A tryptophan on a β-strand, lying near an arginine and several acidic side chains, marked the site studied here on lipoxygenase homology domain-containing protein 1-like isoform X1 of Pomacea canaliculata. The binder was a nanobody. Its structures and binding outcomes were all computed, with no affinity measurements behind them.

Target sequence: MWRFVFVLLLLGGCGAHGARWEIIIHTSDKEGAGTDSDIYITLHGSRGSSAEISLGNADKNYFERNQIDRFFVTTDDIGDVCSLTIRSAGNYICPSWHVREILVQGRIMQRFWCDCLLSGKTEYQKEIYPDVPCSRLQ

Starting nanobody: QVQLVESGGGLVQPGGSLRLSCAASGFTFSKYDMNWYRQVPGQGLEWVTSIYTDGATMYADSVKGRFTVSRDNPKSTVSLQMNSLKPEDTGVYYCMARDEEEKNDKHWGQGTQVTVSS

Modelled complex:
Amino acid sequence: MWRFVFVLLLLGGCGAHGARWEIIIHTSDKEGAGTDSDIYITLHGSRGSSAEISLGNADKNYFERNQIDRFFVTTDDIGDVCSLTIRSAGNYICPSWHVREILVQGRIMQRFWCDCLLSGKTEYQKEIYPDVPCSRLQ
Amino acid sequence: QVQLVESGGGLVQPGGSLRLSCAASGFTFSKYDMNWYRQVPGQGLEWVTSIYTDGATMYADSVKGRFTVSRDNPKSTVSLQMNSLKPEDTGVYYCMARDEEEKNDKHWGQGTQVTVSS
Repeated sequence: MWRFVFVLLLLGGCGAHGARWEIIIHTSDKEGAGTDSDIYITLHGSRGSSAEISLGNADKNYFERNQIDRFFVTTDDIGDVCSLTIRSAGNYICPSWHVREILVQGRIMQRFWCDCLLSGKTEYQKEIYPDVPCSRLQ
Repeated sequence: QVQLVESGGGLVQPGGSLRLSCAASGFTFSKYDMNWYRQVPGQGLEWVTSIYTDGATMYADSVKGRFTVSRDNPKSTVSLQMNSLKPEDTGVYYCMARDEEEKNDKHWGQGTQVTVSS
């Protein structure tokens, strides 16, 4: 009767060597801003970078115009986030995505302003930086 | 010359309210997203809330439902109404303006102290 697939967190109680993050992505309130593409994120921290993390979009329920989507992810211990790379696979007919901002809740809440277009002709990924430089996060 | 000047900080008991204001000059206010940050003792500078050029708002989960940001473009001001204040809200609150089109064009105020203590 159980039809759920547990995504086991690699941090599941066996000594917490990694970090847990809440990723909050706000798709812009612009016509055509949303995407059906698969979306990926990489966190670049003061102690190293995460692996690239799939945020998915298999049911096409995420990243609609003016939508706020929340994801919980885990990484190795990378310290505080100094930048991130947001990437679209560009793998459907209308693959362009306009992102207003990304919020990352770890030790503190960080805001990564984007106002950027991920589009197939020029750029399907972008490295963006927090409002407060990583060196100021004490 | 760009200036952002915060005011309205002070000492308040838990459960109390304060209203912060940030007066802006030296730039076209309506082109800028307005932001509140806070420096919490023993922590880094963290984002609190934003109000965009189209009037949309976003809040950190820790303040959602208690804080309300607003802007008055004709008066070049942004305000932060802080209700149900908690000791964890203690810190120096900074106003920050970001040009929506020139992302590196950021301006910070000097900050105003908010202390929530019984």

Numbering runs sequentially along each chain, without an antibody scheme, and edited positions always belong to the binder. At the start, CDR2 and CDR3 flanked the target's W113, CDR1 reached its R111, and the framework covered a largely nonpolar stretch including L103, I108, M109 and V132. Each mutant was built on the running best, initially this design, and compared with it.

The first mutant changed E to K at position 101, a CDR3 residue with no steady target contact. Per the model, this probably lowered affinity. The lysine found no partner either, and the binder's D54 lost its salt bridge to the target's R100, suggesting an indirect effect.

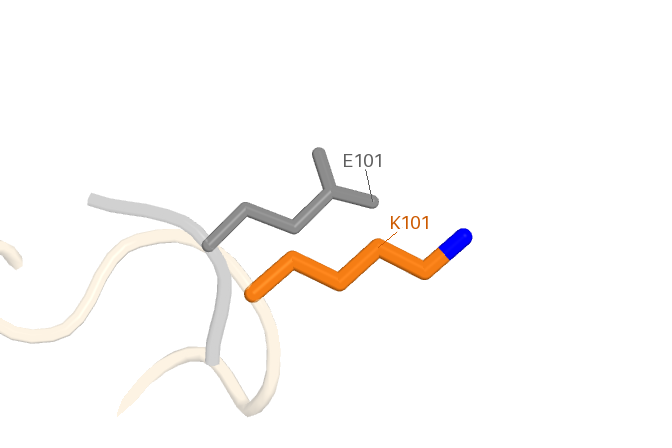
E to K at position 101, with no target residue near enough to draw; close-ups show old side chains in gray, new ones in orange and target residues in blue. In every panel, a dashed line is a polar contact in that particular model; the text follows the consensus of the predictions, so the two can differ.

The second changed M to H at position 58 in CDR2 and M to Y at position 96 in CDR3. M58 had rested against the target's H26, I68, E101 and L103, and M96 against its D131. Carrying both edits, the modelled complex appeared far less stable. No reliable pose emerged; rigid rings may have fitted poorly where flexible methionines had lain.

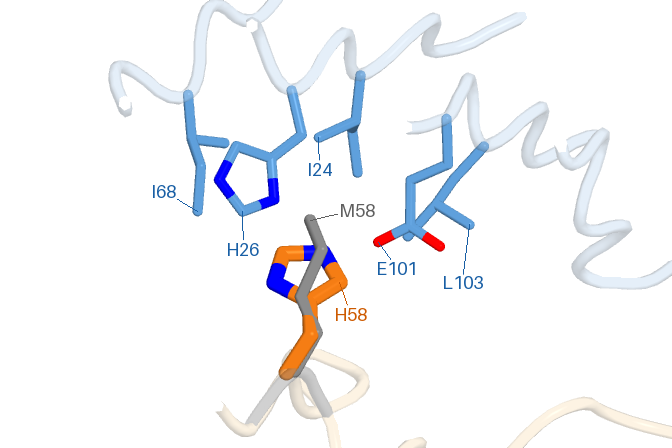
M to H at position 58, beside the target's H26, I68, E101 and L103.

The third changed D to M at position 33 and N to P at position 35, both in CDR1. D33 had grazed the target's W113, while N35 hydrogen-bonded to its R111. The pair was predicted to weaken affinity greatly, and the binder could not be placed with confidence. Proline cannot supply that bond and may distort the backbone, although the methionine might have contributed.

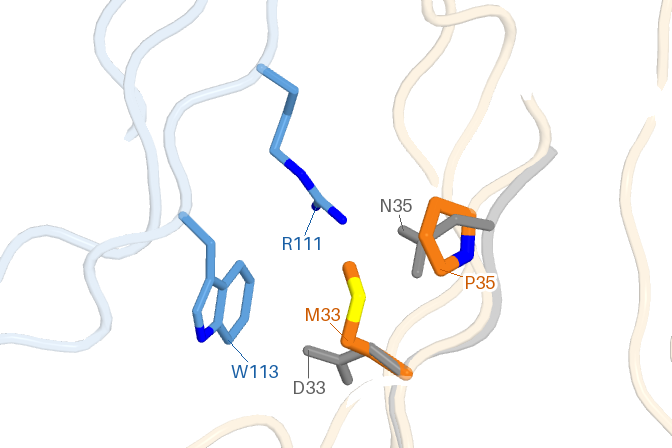
D to M at position 33 and N to P at position 35, near the target's R111 and W113.

The fourth changed D to N at position 33, beside the target's W113, and S to F at position 50, a CDR2 residue lightly touching its R111. For predicted binding, this was very harmful. The pose was uncertain, perhaps because a phenyl ring needed more room than the serine had occupied.

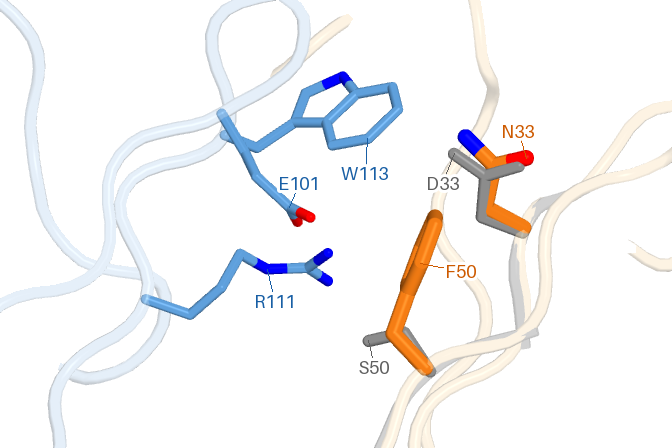
D to N at position 33 and S to F at position 50, near the target's E101, R111 and W113.

The fifth changed N to Y at position 35, the partner of the target's R111, and Y to E at position 52. Y52, in CDR2, had lain against the target's R100, E101 and W113 and hydrogen-bonded to that E101. The model indicated much lower affinity and offered no dependable pose. Either crowding at 35 or an acid facing the target's E101 could have been responsible.

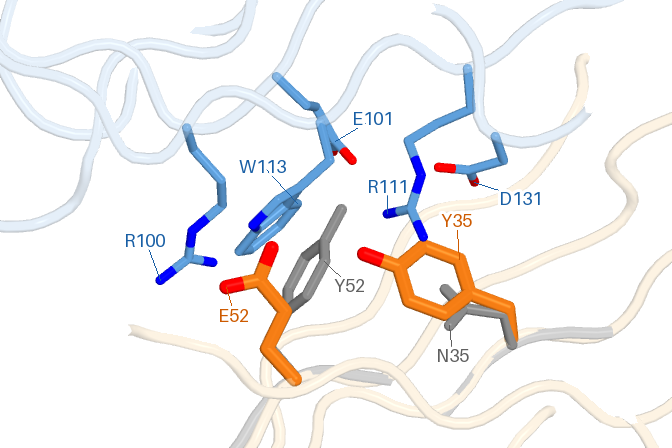
N to Y at position 35 and Y to E at position 52, near the target's R100, E101, R111 and W113.

The sixth changed Y to W at position 52, again beside the target's E101, and K to P at position 103. K103, in CDR3, had leaned on the target's W113 and D115 and hydrogen-bonded to the backbone of its C114 and D115. The computed complex appeared far less stable, with no settled arrangement. Tryptophan lacks the tyrosine hydroxyl and proline the lysine amine, so polar contacts may have suffered at both places.

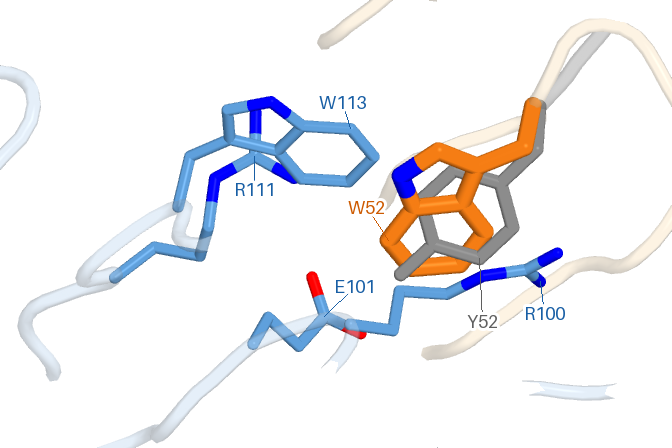
Y to W at position 52, beside the target's R100, E101, R111 and W113.

The seventh changed only S to R at position 50, which had brushed the target's R111. This edit sharply weakened predicted affinity and left the pose unresolved. Like the earlier phenylalanine, arginine was probably too large, and it would also have brought positive charge toward R111.

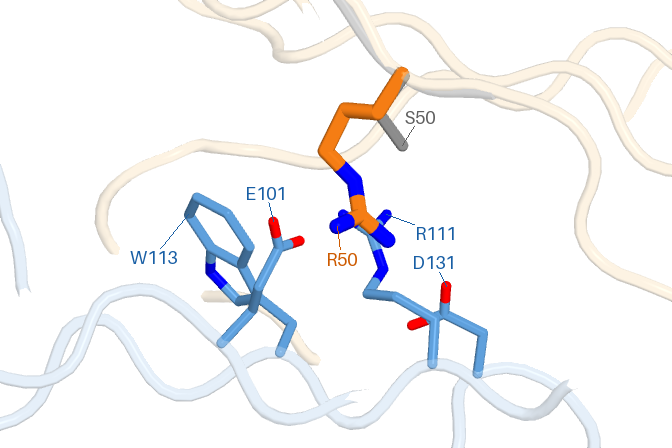
S to R at position 50, near the target's E101, R111, W113 and D131.

The eighth changed Y to Q at position 52 and D to I at position 54, neighbours in CDR2 that had respectively packed against and salt-bridged the target's R100. For modelled binding, the pair was very harmful. No trustworthy pose remained, plausibly because an aromatic surface and a complementary charge were removed together.

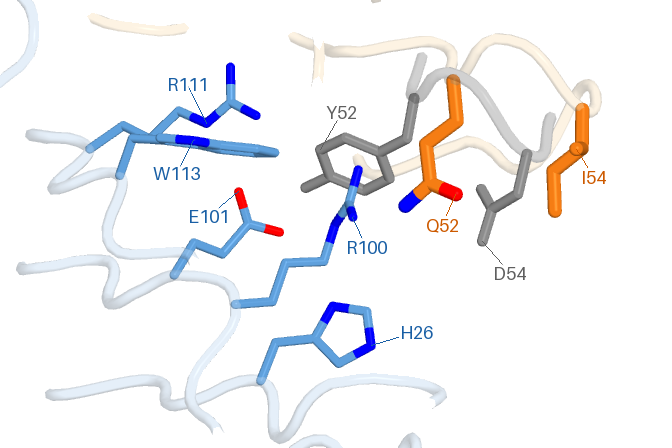
Y to Q at position 52 and D to I at position 54, near the target's R100, E101 and W113.

The ninth changed N to A at position 35, the hydrogen-bond partner of the target's R111, and R to Y at position 98. R98, in CDR3, had packed on the target's W113 and salt-bridged its D131, while sitting near the like charge of R111. Per the model, affinity probably fell a long way. The binder had no convincing placement; alanine's inability to hydrogen-bond was one possible cause, tyrosine's shape another.

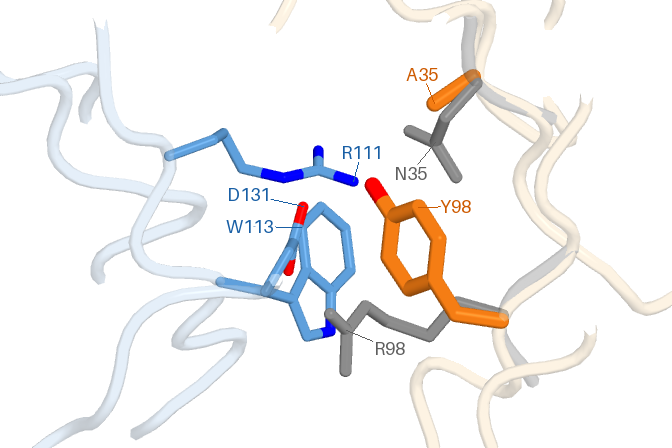
N to A at position 35 and R to Y at position 98, near the target's R111, W113 and D131.

The tenth changed D to S at position 33, which had only skimmed the target's W113. Carrying this edit, the predicted complex appeared more stable, and it became the running best. S33 lightly touched the target's R111, and the binder's K103 no longer packed on W113. These contacts did not explain the gain, though a small neutral residue may have been easier to accommodate at the interface.

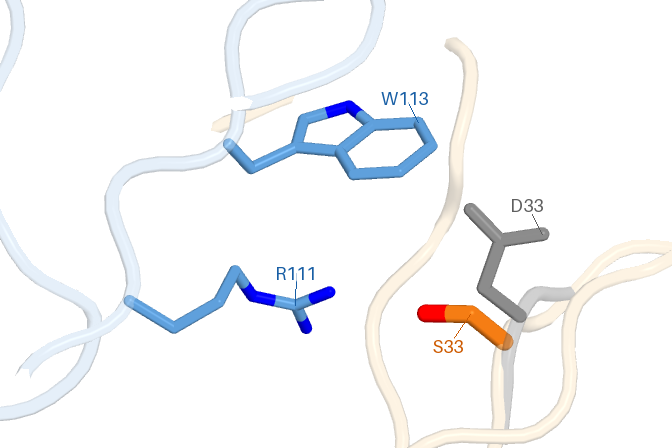
D to S at position 33, beside the target's R111 and W113.

The eleventh changed R to N at position 98, which had lain among the target's R111, W113 and D131, and E to K at position 101, which had lacked a steady partner. Together they improved predicted affinity and were carried forward with S33. N98 hydrogen-bonded to the target's R111, while K101 salt-bridged its D115, albeit near the like charge of its K30. The binder's K106 traded a hydrogen bond to the backbone of the target's D131 for packing, and A60 left the target's M109. Relief of repulsion at R111 and the new charge pair may have outweighed the lost bridge to D131. Neither edit could take sole credit, and K101 alone had fared worse in the starting design.

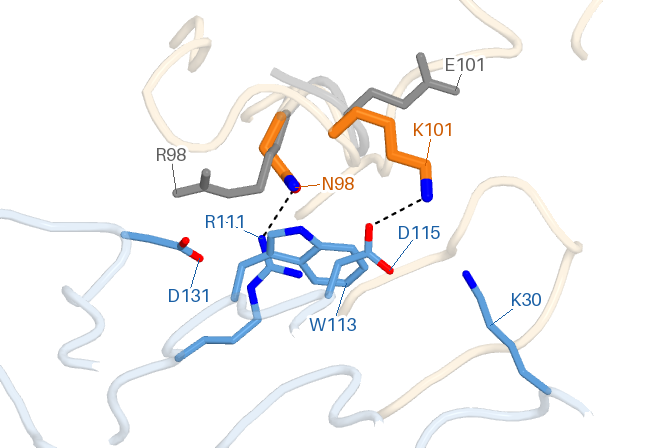
R to N at position 98 and E to K at position 101, near the target's K30, R111, D115 and D131.

The twelfth changed D to N at position 99 and K to R at position 106, both in CDR3. D99 had grazed the target's W113, and K106 had rested on its D131. For predicted binding, the pair was harmful. N99 kept its slight contact and R106 added a salt bridge to D131, so the contacts left the decline unexplained.

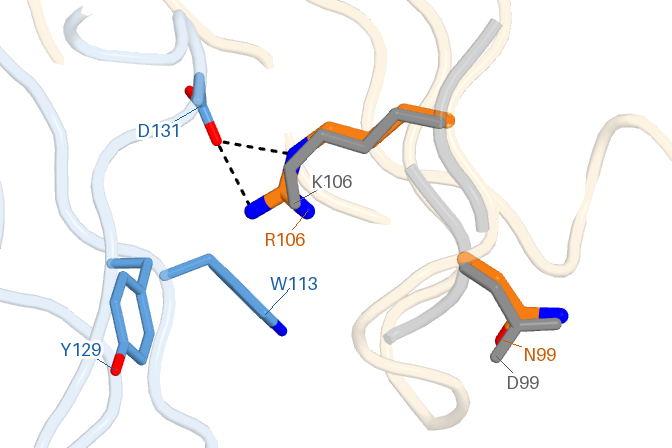
D to N at position 99 and K to R at position 106, near the target's W113, Y129 and D131.

The thirteenth changed M to Y at position 58 and E to T at position 100. In the running best, M58 packed on the target's I68, while E100, in CDR3, lay against its W113 and made a backbone hydrogen bond with it. The model pointed to much lower affinity, without a credible pose. A ring at 58 or a branched residue in the loop may have disturbed the fit.

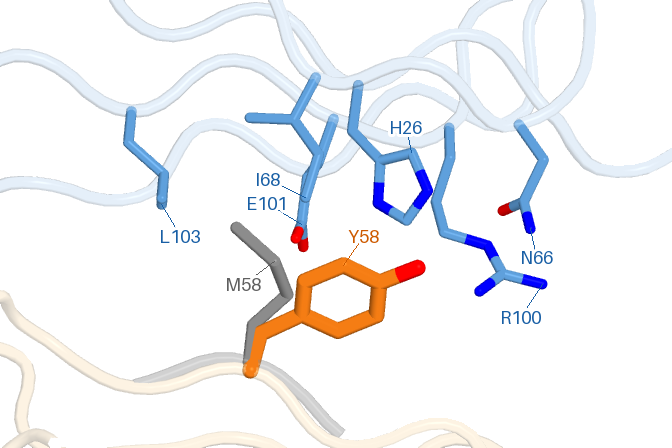
M to Y at position 58, near the target's H26, I68, E101 and L103.

The fourteenth changed M to S at position 96, which had touched the target's D131, and K to Y at position 103, which had packed on its C114 and hydrogen-bonded to that residue's backbone. The computed complex appeared far less stable, and its geometry was uncertain. Serine may have left a gap, or tyrosine may have failed to replace the lysine's interactions.

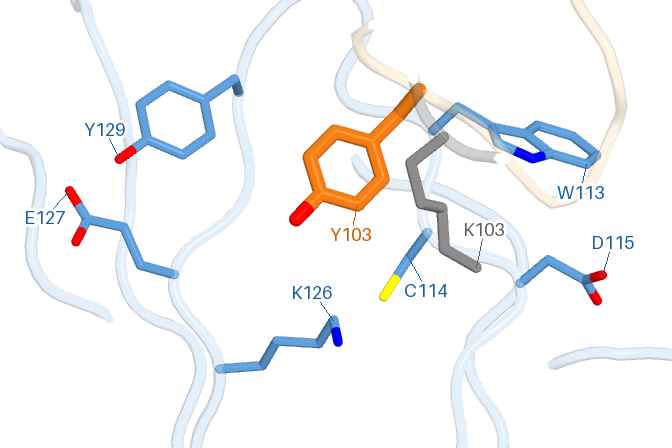
K to Y at position 103, near the target's W113, C114 and D115.

The fifteenth changed only M to L at position 58, next to the target's I68. This left predicted affinity about as it was, and methionine was retained. L58 packed on the target's L103 instead, suggesting that another aliphatic residue could serve. Elsewhere, the backbone hydrogen bond with the target's W113 passed from the binder's E100 to K101, E102 met the target's C116, and D54 neared the like charge of the target's D29.

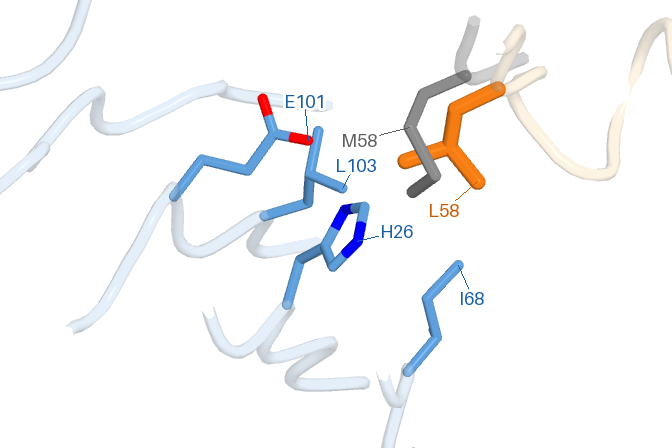
M to L at position 58, beside the target's H26, I68, E101 and L103.

The sixteenth changed M to K at position 58 and E to F at position 100, which had contacted the target's I68 and W113 respectively. For modelled binding, this was very harmful, and no pose could be trusted. A charge beside nonpolar residues or a bulky ring in CDR3 might each have been costly.

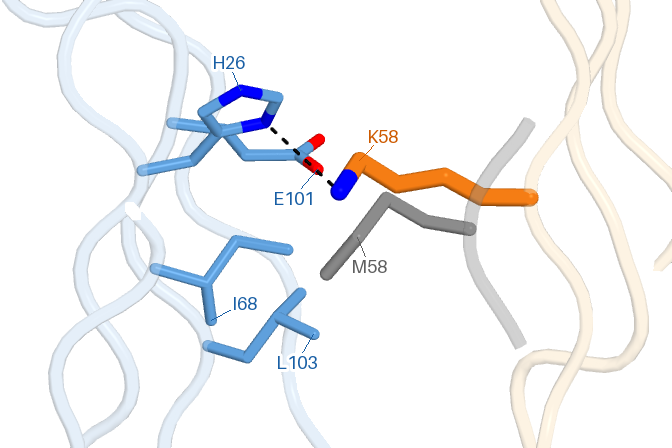
M to K at position 58, near the target's H26, I68, E101 and L103.

The seventeenth changed N to R at position 35 and E to R at position 100, the respective partners of the target's R111 and W113. Per the model, affinity probably dropped steeply. The pose was again doubtful; repulsion from R111 was a plausible cause, but the two edits could not be separated.

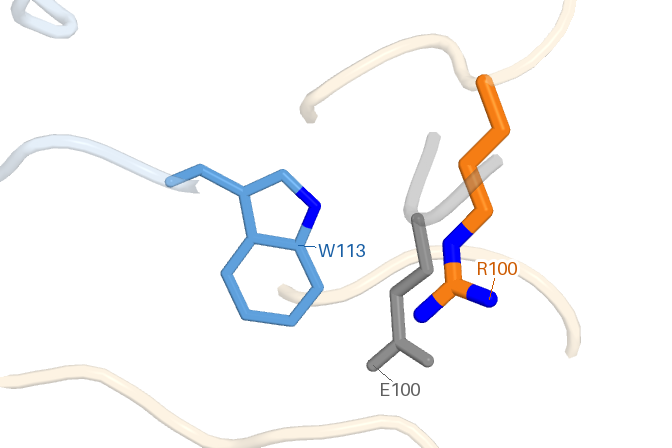
E to R at position 100, beside the target's W113.

The best design overall was the eleventh mutant, carrying D to S at position 33, R to N at position 98 and E to K at position 101. Its modelled interface was confident, and its predicted binding was far better than that of the start.

Final nanobody: QVQLVESGGGLVQPGGSLRLSCAASGFTFSKYSMNWYRQVPGQGLEWVTSIYTDGATMYADSVKGRFTVSRDNPKSTVSLQMNSLKPEDTGVYYCMANDEKEKNDKHWGQGTQVTVSS

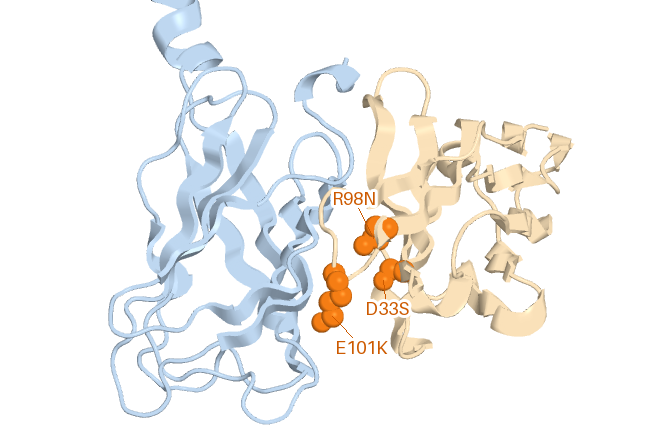
The final complex, with the target in pale blue, the binder in pale orange and side chains differing from the start as orange spheres.

The predictions favored small or neutral polar binder residues around the target's R111: serines at 33 and 50, and hydrogen-bonding asparagines at 35 and 98. They favored Y52 against the target's R100, E101 and W113, an acid at 54 opposite R100, and methionine or leucine at 58. In CDR3, the preferred design held M96 on the target's D131, E100 on its W113, K103 on its C114 and, in the company of S33 and N98, K101 opposite its D115. The framework, never edited, contributed Y37, L45 and W108 around the target's V132, W47 across its L103, M109 and R111, and D61 paired with its R70.

The predictions argued against bulk or positive charge near the target's R111, most directly at position 50. Prolines at 35 or 103, rings or lysine at 58, and replacements at 52, 96 or 100 were also disfavored, though only in paired edits that left individual responsibility uncertain. An added salt bridge did not by itself guarantee better predicted binding.